# Side-chain changes in a minibinder against a muscle kinase Ig-like domain

The target, an Ig-like domain of mouse striated muscle-specific serine/threonine-protein kinase: PDFLRPLQDLEVGLAKEAMLECQVTGLPYPTISWFHNGHRIQSSDDRRMTQYRDIHRLVFPAVGPQHAGVYKSVIANKLGKAACYAHLYVT

The starting minibinder, 81 residues long: SRRERLRRLRVMARRYLAVIPLEEFIDVLRERMRWRVRRRLAELARRSGPPSAAQIARVVAEEERIYEEDAAFVRREFGGQ

Folding the sequences together gives this model.
């Protein structure tokens, strides 16, 4: 699998909405996992994992200081894996 | 310039290495290099049509050399005991 469009670094003000987005390809269609500062994360009310077609997002309705840091998106299928990184800066 | 690039790299490295290990940051640099190659080749294709094998090789070699220099710099500056 591969990224058609990778995550990009983002700078956002406190309490603003933000999203990290990537576009994914692969056959079979890959699974996606998200990591924050090296730790795998789950979807939550303050940091939601969404998907529309081949676009995968991590959506922050109101960014807080706890959301800052390095995110990694890992995609995998039986043929291989790929990853990309982005830093979320909170101002 | 090379000096300015390394200054910016040091700032970036400090931010990332506060929260991820050195080898993961080296992976970040490698992925950024791969995307720079893709962007440069796409720009060439847009301006001048499909790039030749020689043009591709030149772009790849330039970006790999920069990546290797940046990775070595980061390992020296932040690869402590």
């Amino acid at each position: 699998p591969d990224f058609l469009r990778p995550l990009q670094d983002l700078e956002v003000g406190l309490a603003k909405e933000a999203m990290l987005e990537c576009q994914v390809t692969g056959l079979p269609y890959p699974t996606i996992s998200w990591f924050h500062n090296g730790h795998r994360i789950q979807s939550s009310d303050d940091r939601r994992m969404t998907q529309y077609r081949d676009i995968h997002r991590l959506v922050f309705p109101a960014v807080g200081p706890q959301h800052a840091g390095v995110y990694k998106s890992v995609i995998a299928n039986k043929l291989g894996k790929a990853a990309c990184y982005a830093h979320l800066y909170v101002t | 310039s090379r000096r300015e690039r390394l200054r910016r790299l040091r700032v970036m490295a400090r931010r990332y290495l506060a929260v991820i290990p050195l080898e993961e940051f080296i992976d970040v640099l490698r992925e950024r290099m791969r995307w720079r190659v893709r962007r440069r080749l796409a720009e060439l294709a847009r301006r001048s049509g499909p790039p030749s094998a020689a043009q591709i090789a030149r772009v790849v070699a330039e970006e790999e050399r920069i990546y290797e220099e940046d990775a070595a710099f980061v390992r020296r500056e932040f690869g402590g005991q």

The site lies mostly on the target's strands, where Val70, Tyr85, His87 and Tyr89 offer nonpolar and aromatic surface. The target also presents acidic Asp2 and Asp9 and basic Lys72. The binder meets this site with its first two helices and the loop between them.

Structures and outcomes alike are computed rather than measured, with each effect reflecting how a model rates the predicted interface. Every round makes one change to the template, meaning the best design so far, which at first is the starting sequence.

## Round 1: tryptophan in place of Val28

Binder Val28, on helix 2, rests against target Tyr85. What does tryptophan do here?

Prediction: The variant ranks worse, and the model cannot place it reliably on the target. The bulky double ring may be hard to accommodate.

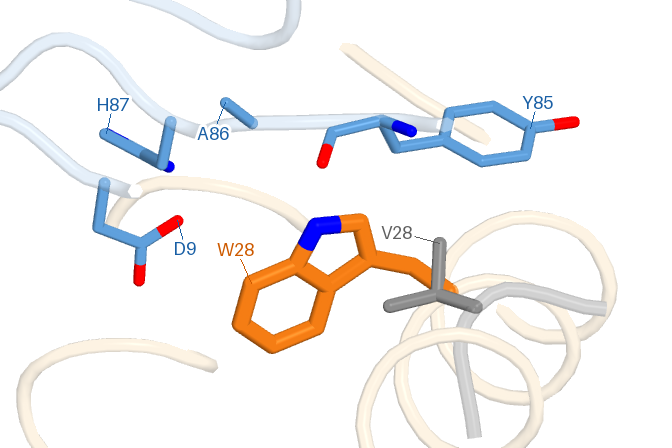
Tryptophan (orange) in place of Val28 (gray), with target residues including Tyr85 and His87 in blue. These views use one predicted model apiece and draw its polar contacts as dashes; only those that persist from model to model count as bonds in the text.

## Round 2: arginine in place of Glu31

Binder Glu31, on helix 2, only grazes target Ala83. How does reversing its charge with arginine fare?

Prediction: This change is expected to hurt. No dependable binding arrangement emerges, so contacts cannot tell us whether charge or size is responsible.

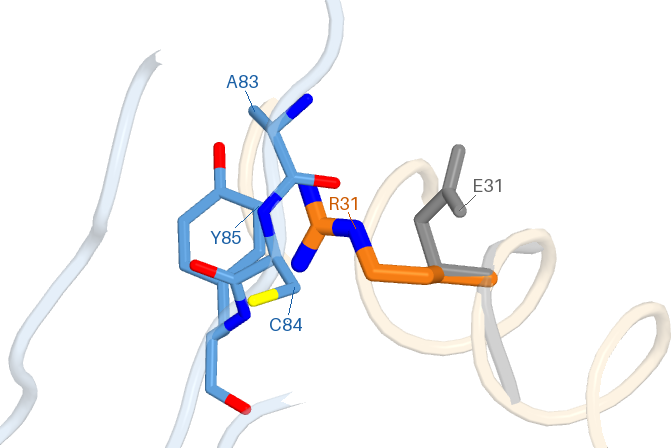
Arginine in place of Glu31, overlaid on the template's pose near target Ala83, Cys84 and Tyr85.

## Round 3: arginine in place of Tyr16

On helix 1, binder Tyr16 lies against target Val70 and His87 and hydrogen-bonds to Asp9 and the His87 backbone. What follows from putting arginine there?

Prediction: The design ranks worse, and its placement becomes uncertain. Arginine could in principle pair with target Asp9, but probably cannot reproduce the ring's fit.

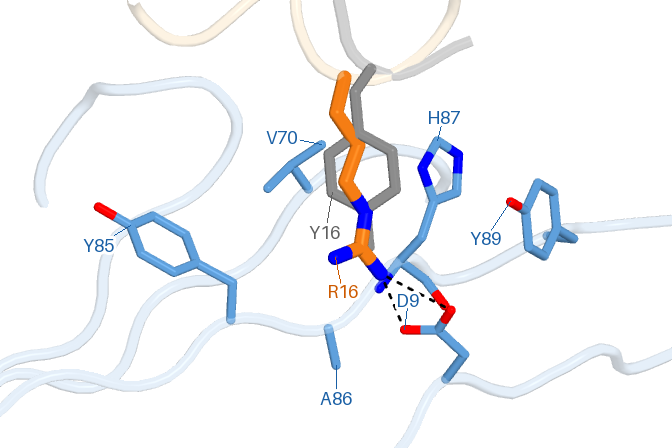
Arginine in place of Tyr16, with target Asp9, Val70 and His87.

## Round 4: serine in place of Arg15

Binder Arg15, on helix 1, leans on target Tyr89. How does the much smaller serine compare?

Prediction: It ranks about the same, so the template keeps arginine. Serine still touches target Tyr89, suggesting that this contact needs neither length nor charge.

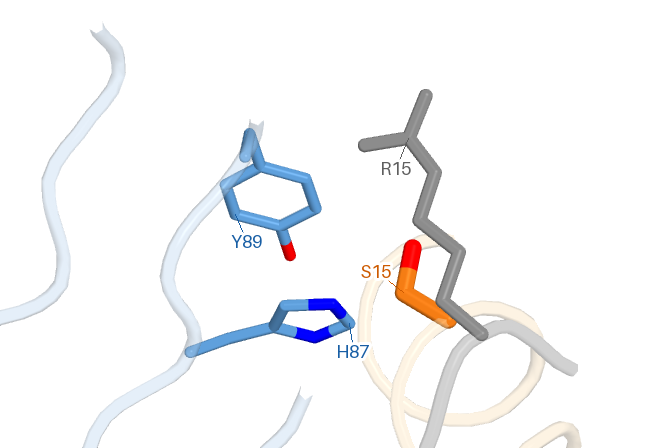
Serine in place of Arg15, beside target His87 and Tyr89.

## Round 5: asparagine in place of Arg38

Binder Arg38, on helix 2, forms a salt bridge with target Asp2. What is the effect of neutral asparagine?

Prediction: The change is expected to help, and Asn38 enters the template. It hydrogen-bonds to target Asp2. Elsewhere, binder Asp27 gains a hydrogen bond to target Tyr85, binder Trp35 gains one to the target's Phe3 backbone, and binder Glu31 settles against target Ala83. Binder Glu24 loses its salt bridge to target Lys72. The shorter side chain may let helix 2 seat differently.

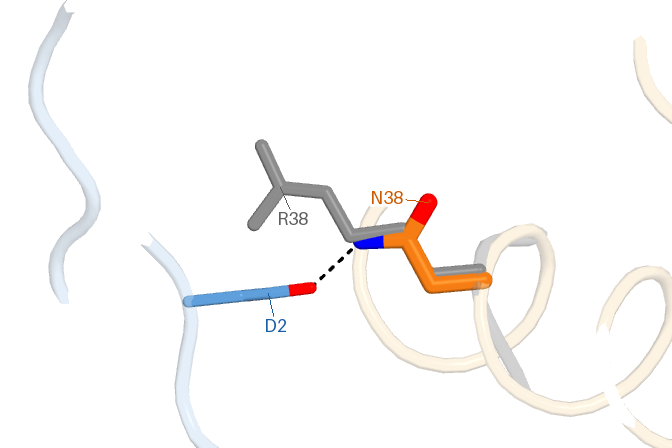
Asparagine in place of Arg38 near target Asp2, with the old binder overlaid on the new pose.

## Round 6: tyrosine in place of Val19

Binder Val19, at the end of helix 1, contacts target Asn37 and Val70. What happens with tyrosine?

Prediction: The design ranks far better and becomes the template. Tyr19 keeps those contacts and extends to target Ala68, Gly69 and His87, probably covering surface that valine cannot reach. Binder Arg15 also meets target His87, while binder Asp27 loses its hydrogen bond.

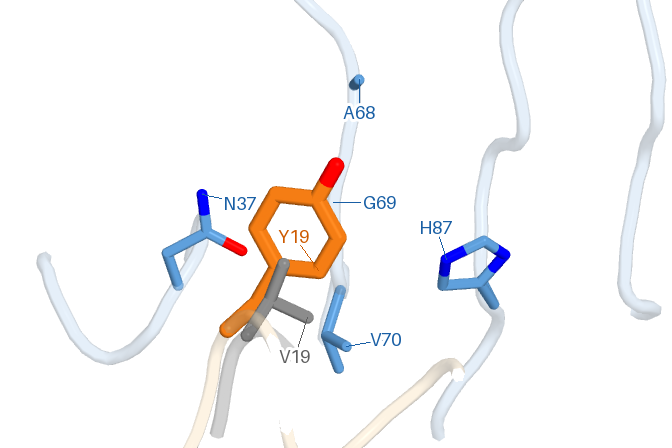
Tyrosine in place of Val19, with target Asn37, Ala68, Gly69, Val70 and His87.

## Round 7: lysine in place of Trp35

Binder Trp35, on helix 2, now sits against target Pro6. How does lysine fare there?

Prediction: Lysine ranks worse. It still reaches target Pro6, but a flexible, charged chain likely covers proline less well than a broad aromatic face does.

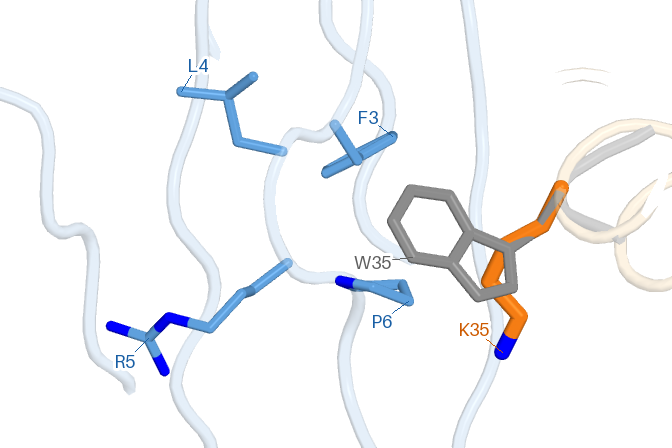
Lysine in place of Trp35, near target Phe3, Leu4, Arg5 and Pro6.

## Round 8: proline in place of Glu31

In this template, binder Glu31 rests on target Ala83. What does proline do?

Prediction: It is expected to hurt greatly, although the contact survives. Proline lacks the backbone amide hydrogen that a helix uses for bonding, so it may disturb helix 2.

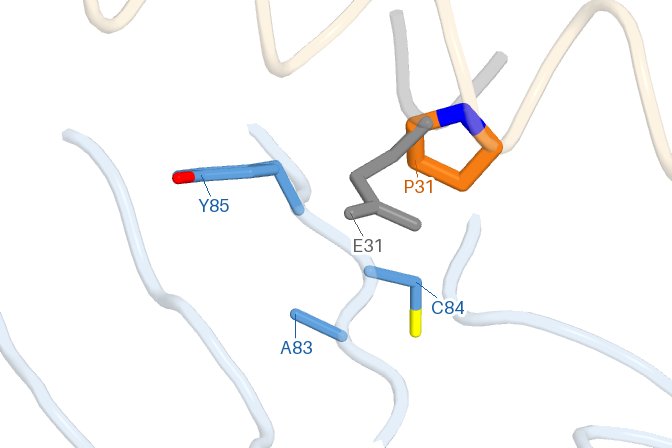
Proline in place of Glu31, beside target Ala83, Cys84 and Tyr85.

## Round 9: aspartate in place of Glu31

Aspartate shares the charge of binder Glu31 but is one carbon shorter. How does it compare opposite target Ala83?

Prediction: The variant ranks far worse. Asp31 merely brushes target Ala83 and Tyr85, and binder Asn38 loses its hydrogen bond to target Asp2. With arginine and proline also disfavored, glutamate's combination of reach, charge and helix preference may be what counts.

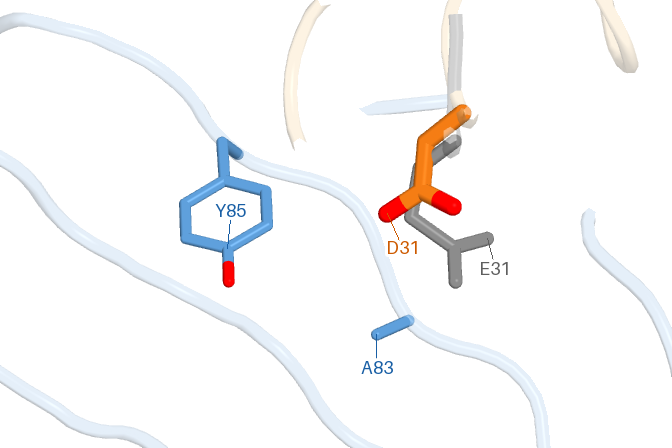
Aspartate in place of Glu31, with target Ala83 and Tyr85.

## Round 10: tyrosine in place of Val28

Binder Val28 still contacts target Tyr85. What comes of placing tyrosine here?

Prediction: The ranking is essentially unchanged, and valine stays. Tyr28 keeps the contact, binder Glu24 regains its salt bridge to target Lys72, and binder Asp27 and Glu31 hydrogen-bond to target Tyr85 and the Ala83 backbone, respectively. These additions bring no evident benefit. The position may accommodate tyrosine more easily than tryptophan, though the templates differ.

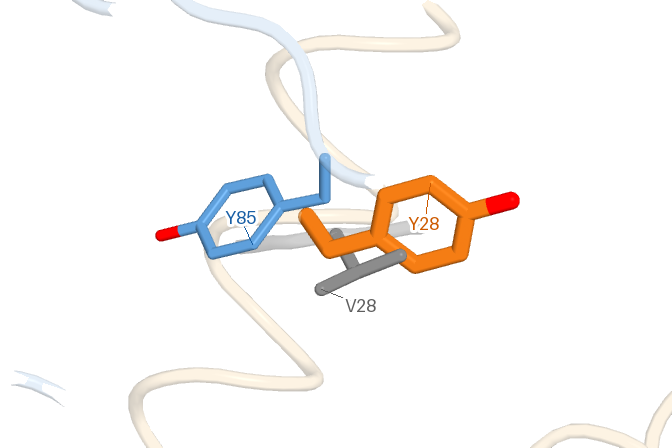
Tyrosine in place of Val28, next to target Tyr85.

## Round 11: arginine in place of Tyr19

Binder Tyr19 spans target Asn37, Ala68, Gly69, Val70 and His87. How does arginine perform on this patch?

Prediction: It ranks far worse. Arg19 misses target Ala68 and His87, and binder Arg15 and Tyr16 lose some packing too. Binder Ile20 gains contact with target Tyr85 and binder Glu24 pairs with target Lys72, but that does not compensate. The patch seems to prefer a flat ring to a charged chain.

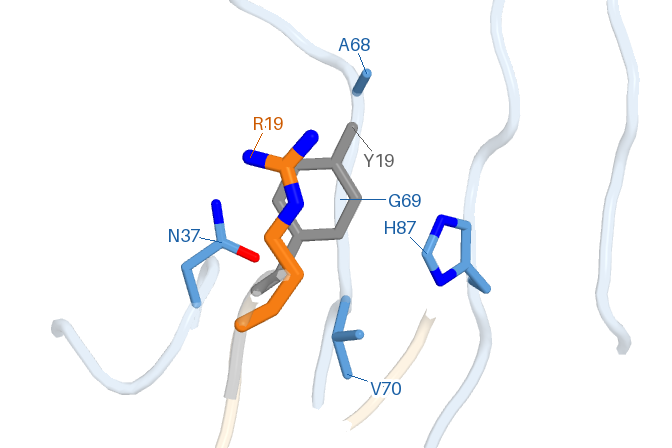
Arginine in place of Tyr19, with target Asn37, Ala68, Gly69, Val70 and His87.

## Round 12: tyrosine in place of Arg34

Binder Arg34, on helix 2, makes a salt bridge with target Asp2. What is the effect of tyrosine?

Prediction: The change is expected to hurt substantially. Tyr34 finds no lasting partner, and binder Glu31 loses its packing and Asn38 its hydrogen bond, although binder Trp35 gains contact with target Phe3. The salt bridge may help position this stretch of helix.

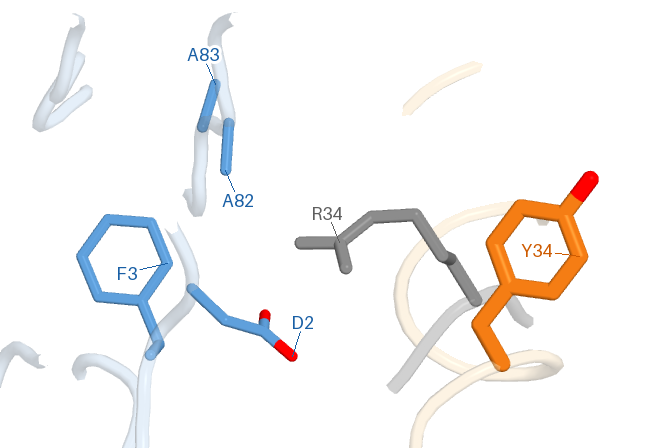
Tyrosine in place of Arg34, with target Asp2, Phe3, Ala82 and Ala83.

## Round 13: arginine in place of Met12

Binder Met12, on helix 1, has no consistent contact with the target. What happens with arginine?

Prediction: This design ranks better and is the new template. Arg12 forms a salt bridge with target Asp9, the likely source of the gain. Meanwhile, binder Trp35 picks up target Phe3, and binder Asn38 gives up its hydrogen bond to target Asp2.

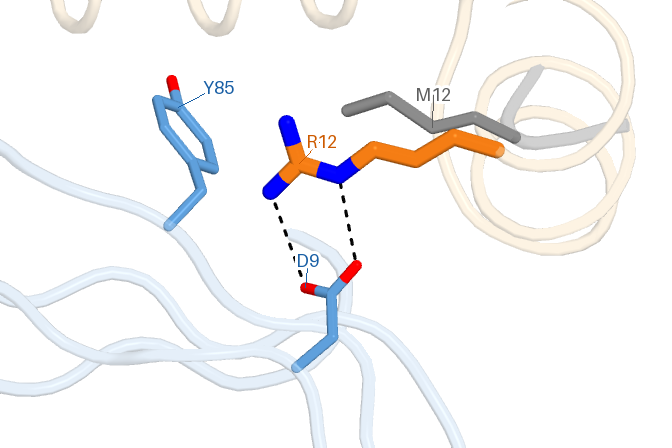
Arginine in place of Met12, with target Asp9 and Tyr85.

## Round 14: glutamate in place of Asp27

Binder Asp27, on helix 2, just skims target Tyr85. How does the longer glutamate compare?

Prediction: The two rank about level, so aspartate remains. Glu27 makes similarly faint contact, which suggests a peripheral position. Binder Asn38 recovers its hydrogen bond to target Asp2 without apparent benefit.

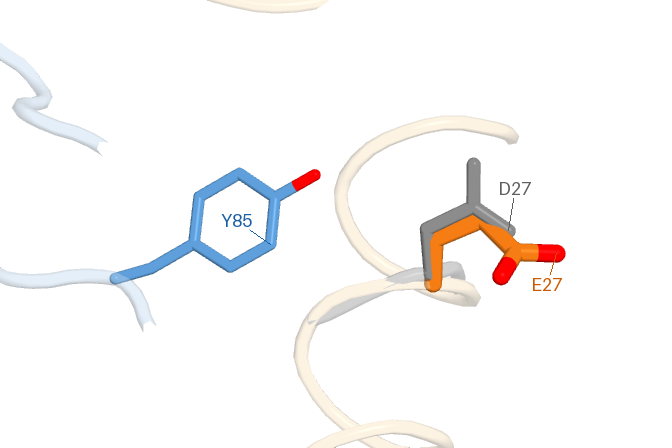
Glutamate in place of Asp27, near target Tyr85.

## Round 15: isoleucine in place of Tyr19

Binder Tyr19 covers the patch around target Gly69 and Val70. What does nonpolar, branched isoleucine do there?

Prediction: Isoleucine is expected to hurt. Like the original valine, it reaches only target Asn37 and Val70. Taken with the arginine result, this suggests that neither hydrophobicity nor length alone substitutes for the ring.

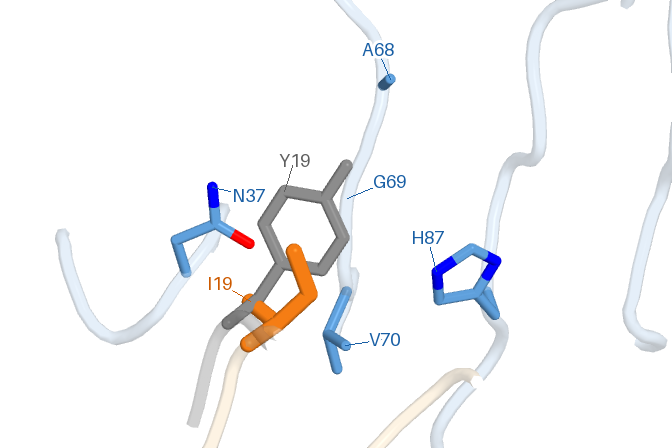
Isoleucine in place of Tyr19, with target Asn37, Ala68, Gly69, Val70 and His87.

## Round 16: lysine in place of Asn38

Binder Asn38 now has only marginal contact with target Asp2. How does positively charged lysine fare?

Prediction: It ranks worse. Lys38 lies against target Asp2 and forms a salt bridge, but binder Trp35 loses contact with target Phe3. Both arginine and lysine make this bridge and trail asparagine, so a long basic residue here may compromise neighboring contacts.

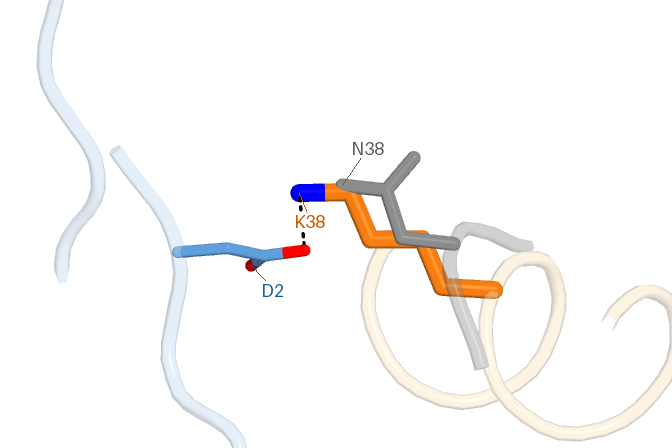
Lysine in place of Asn38, beside target Asp2.

## Round 17: asparagine in place of Glu24

Early in helix 2, binder Glu24 now presses against target Tyr85 and hydrogen-bonds to it. What follows from a change to asparagine?

Prediction: The design ranks far worse. Asn24 makes no sustained contact with the target, probably because it is too short, though losing the negative charge near target Lys72 may also matter.

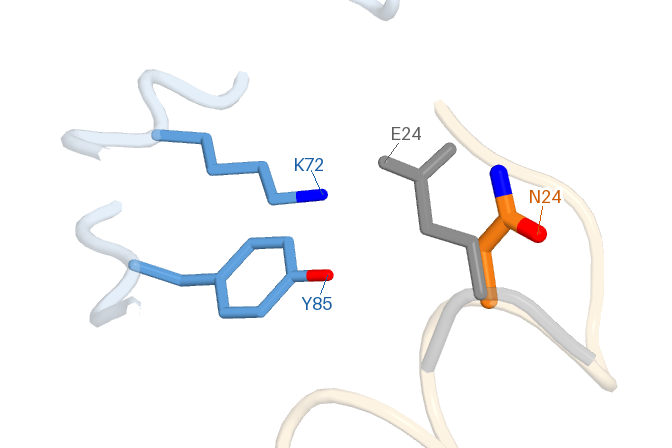
Asparagine in place of Glu24, with target Lys72 and Tyr85.

## Round 18: glutamine in place of Tyr16

Binder Tyr16 sits among target Asp9, Val70, Ala86 and His87, hydrogen-bonding to Asp9 and the His87 backbone. How does glutamine, also capable of hydrogen bonds, compare?

Prediction: Glutamine is expected to hurt greatly, and the model finds no trustworthy placement for the binder. As with arginine, polar groups without the ring appear insufficient.

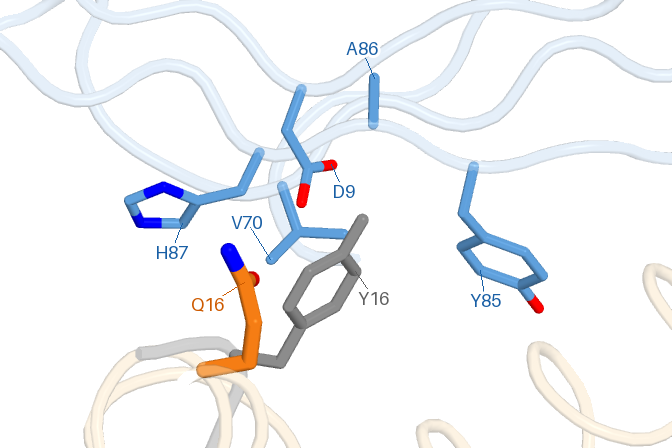
Glutamine in place of Tyr16, overlaid on the template's pose near target Asp9, Val70, Ala86 and His87.

## The resulting design

The best design overall is the template from round 13: SRRERLRRLRVRARRYLAYIPLEEFIDVLRERMRWRVNRRLAELARRSGPPSAAQIARVVAEEERIYEEDAAFVRREFGGQ

It carries arginine in place of Met12, tyrosine in place of Val19 and asparagine in place of Arg38. It ranks far better than the start, and its interface is predicted with confidence.

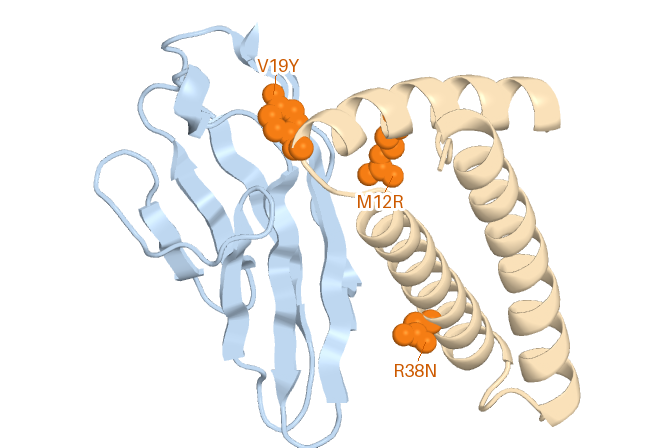
The final complex, with the target pale blue, the binder pale orange and the changed side chains Arg12, Tyr19 and Asn38 as orange spheres.

## What this target wants from a binder

On helix 1, the predictions favor tyrosines at binder positions 16 and 19, covering the target surface around Val70 and His87. They also favor engaging target Asp9 through both a hydrogen bond from binder Tyr16 and a salt bridge from binder Arg12.

On helix 2, they favor glutamates at positions 24 and 31, reaching target Tyr85 and Ala83, and tryptophan at 35 against target Phe3 and Pro6. Short, neutral asparagine is preferred at 38. Arginine is preferred to tyrosine at 34, although in the final model it is binder Arg39 that pairs with target Asp2. Binder positions 15 and 27 tolerate the changes tried, and 28 accepts valine or tyrosine.

The predictions argue against removing the binder's interface rings, shortening the glutamates at 24 and 31, or placing proline or arginine at 31, tryptophan at 28 or a long basic residue at 38. An added salt bridge or hydrogen bond is best judged together with what happens to the packing around it.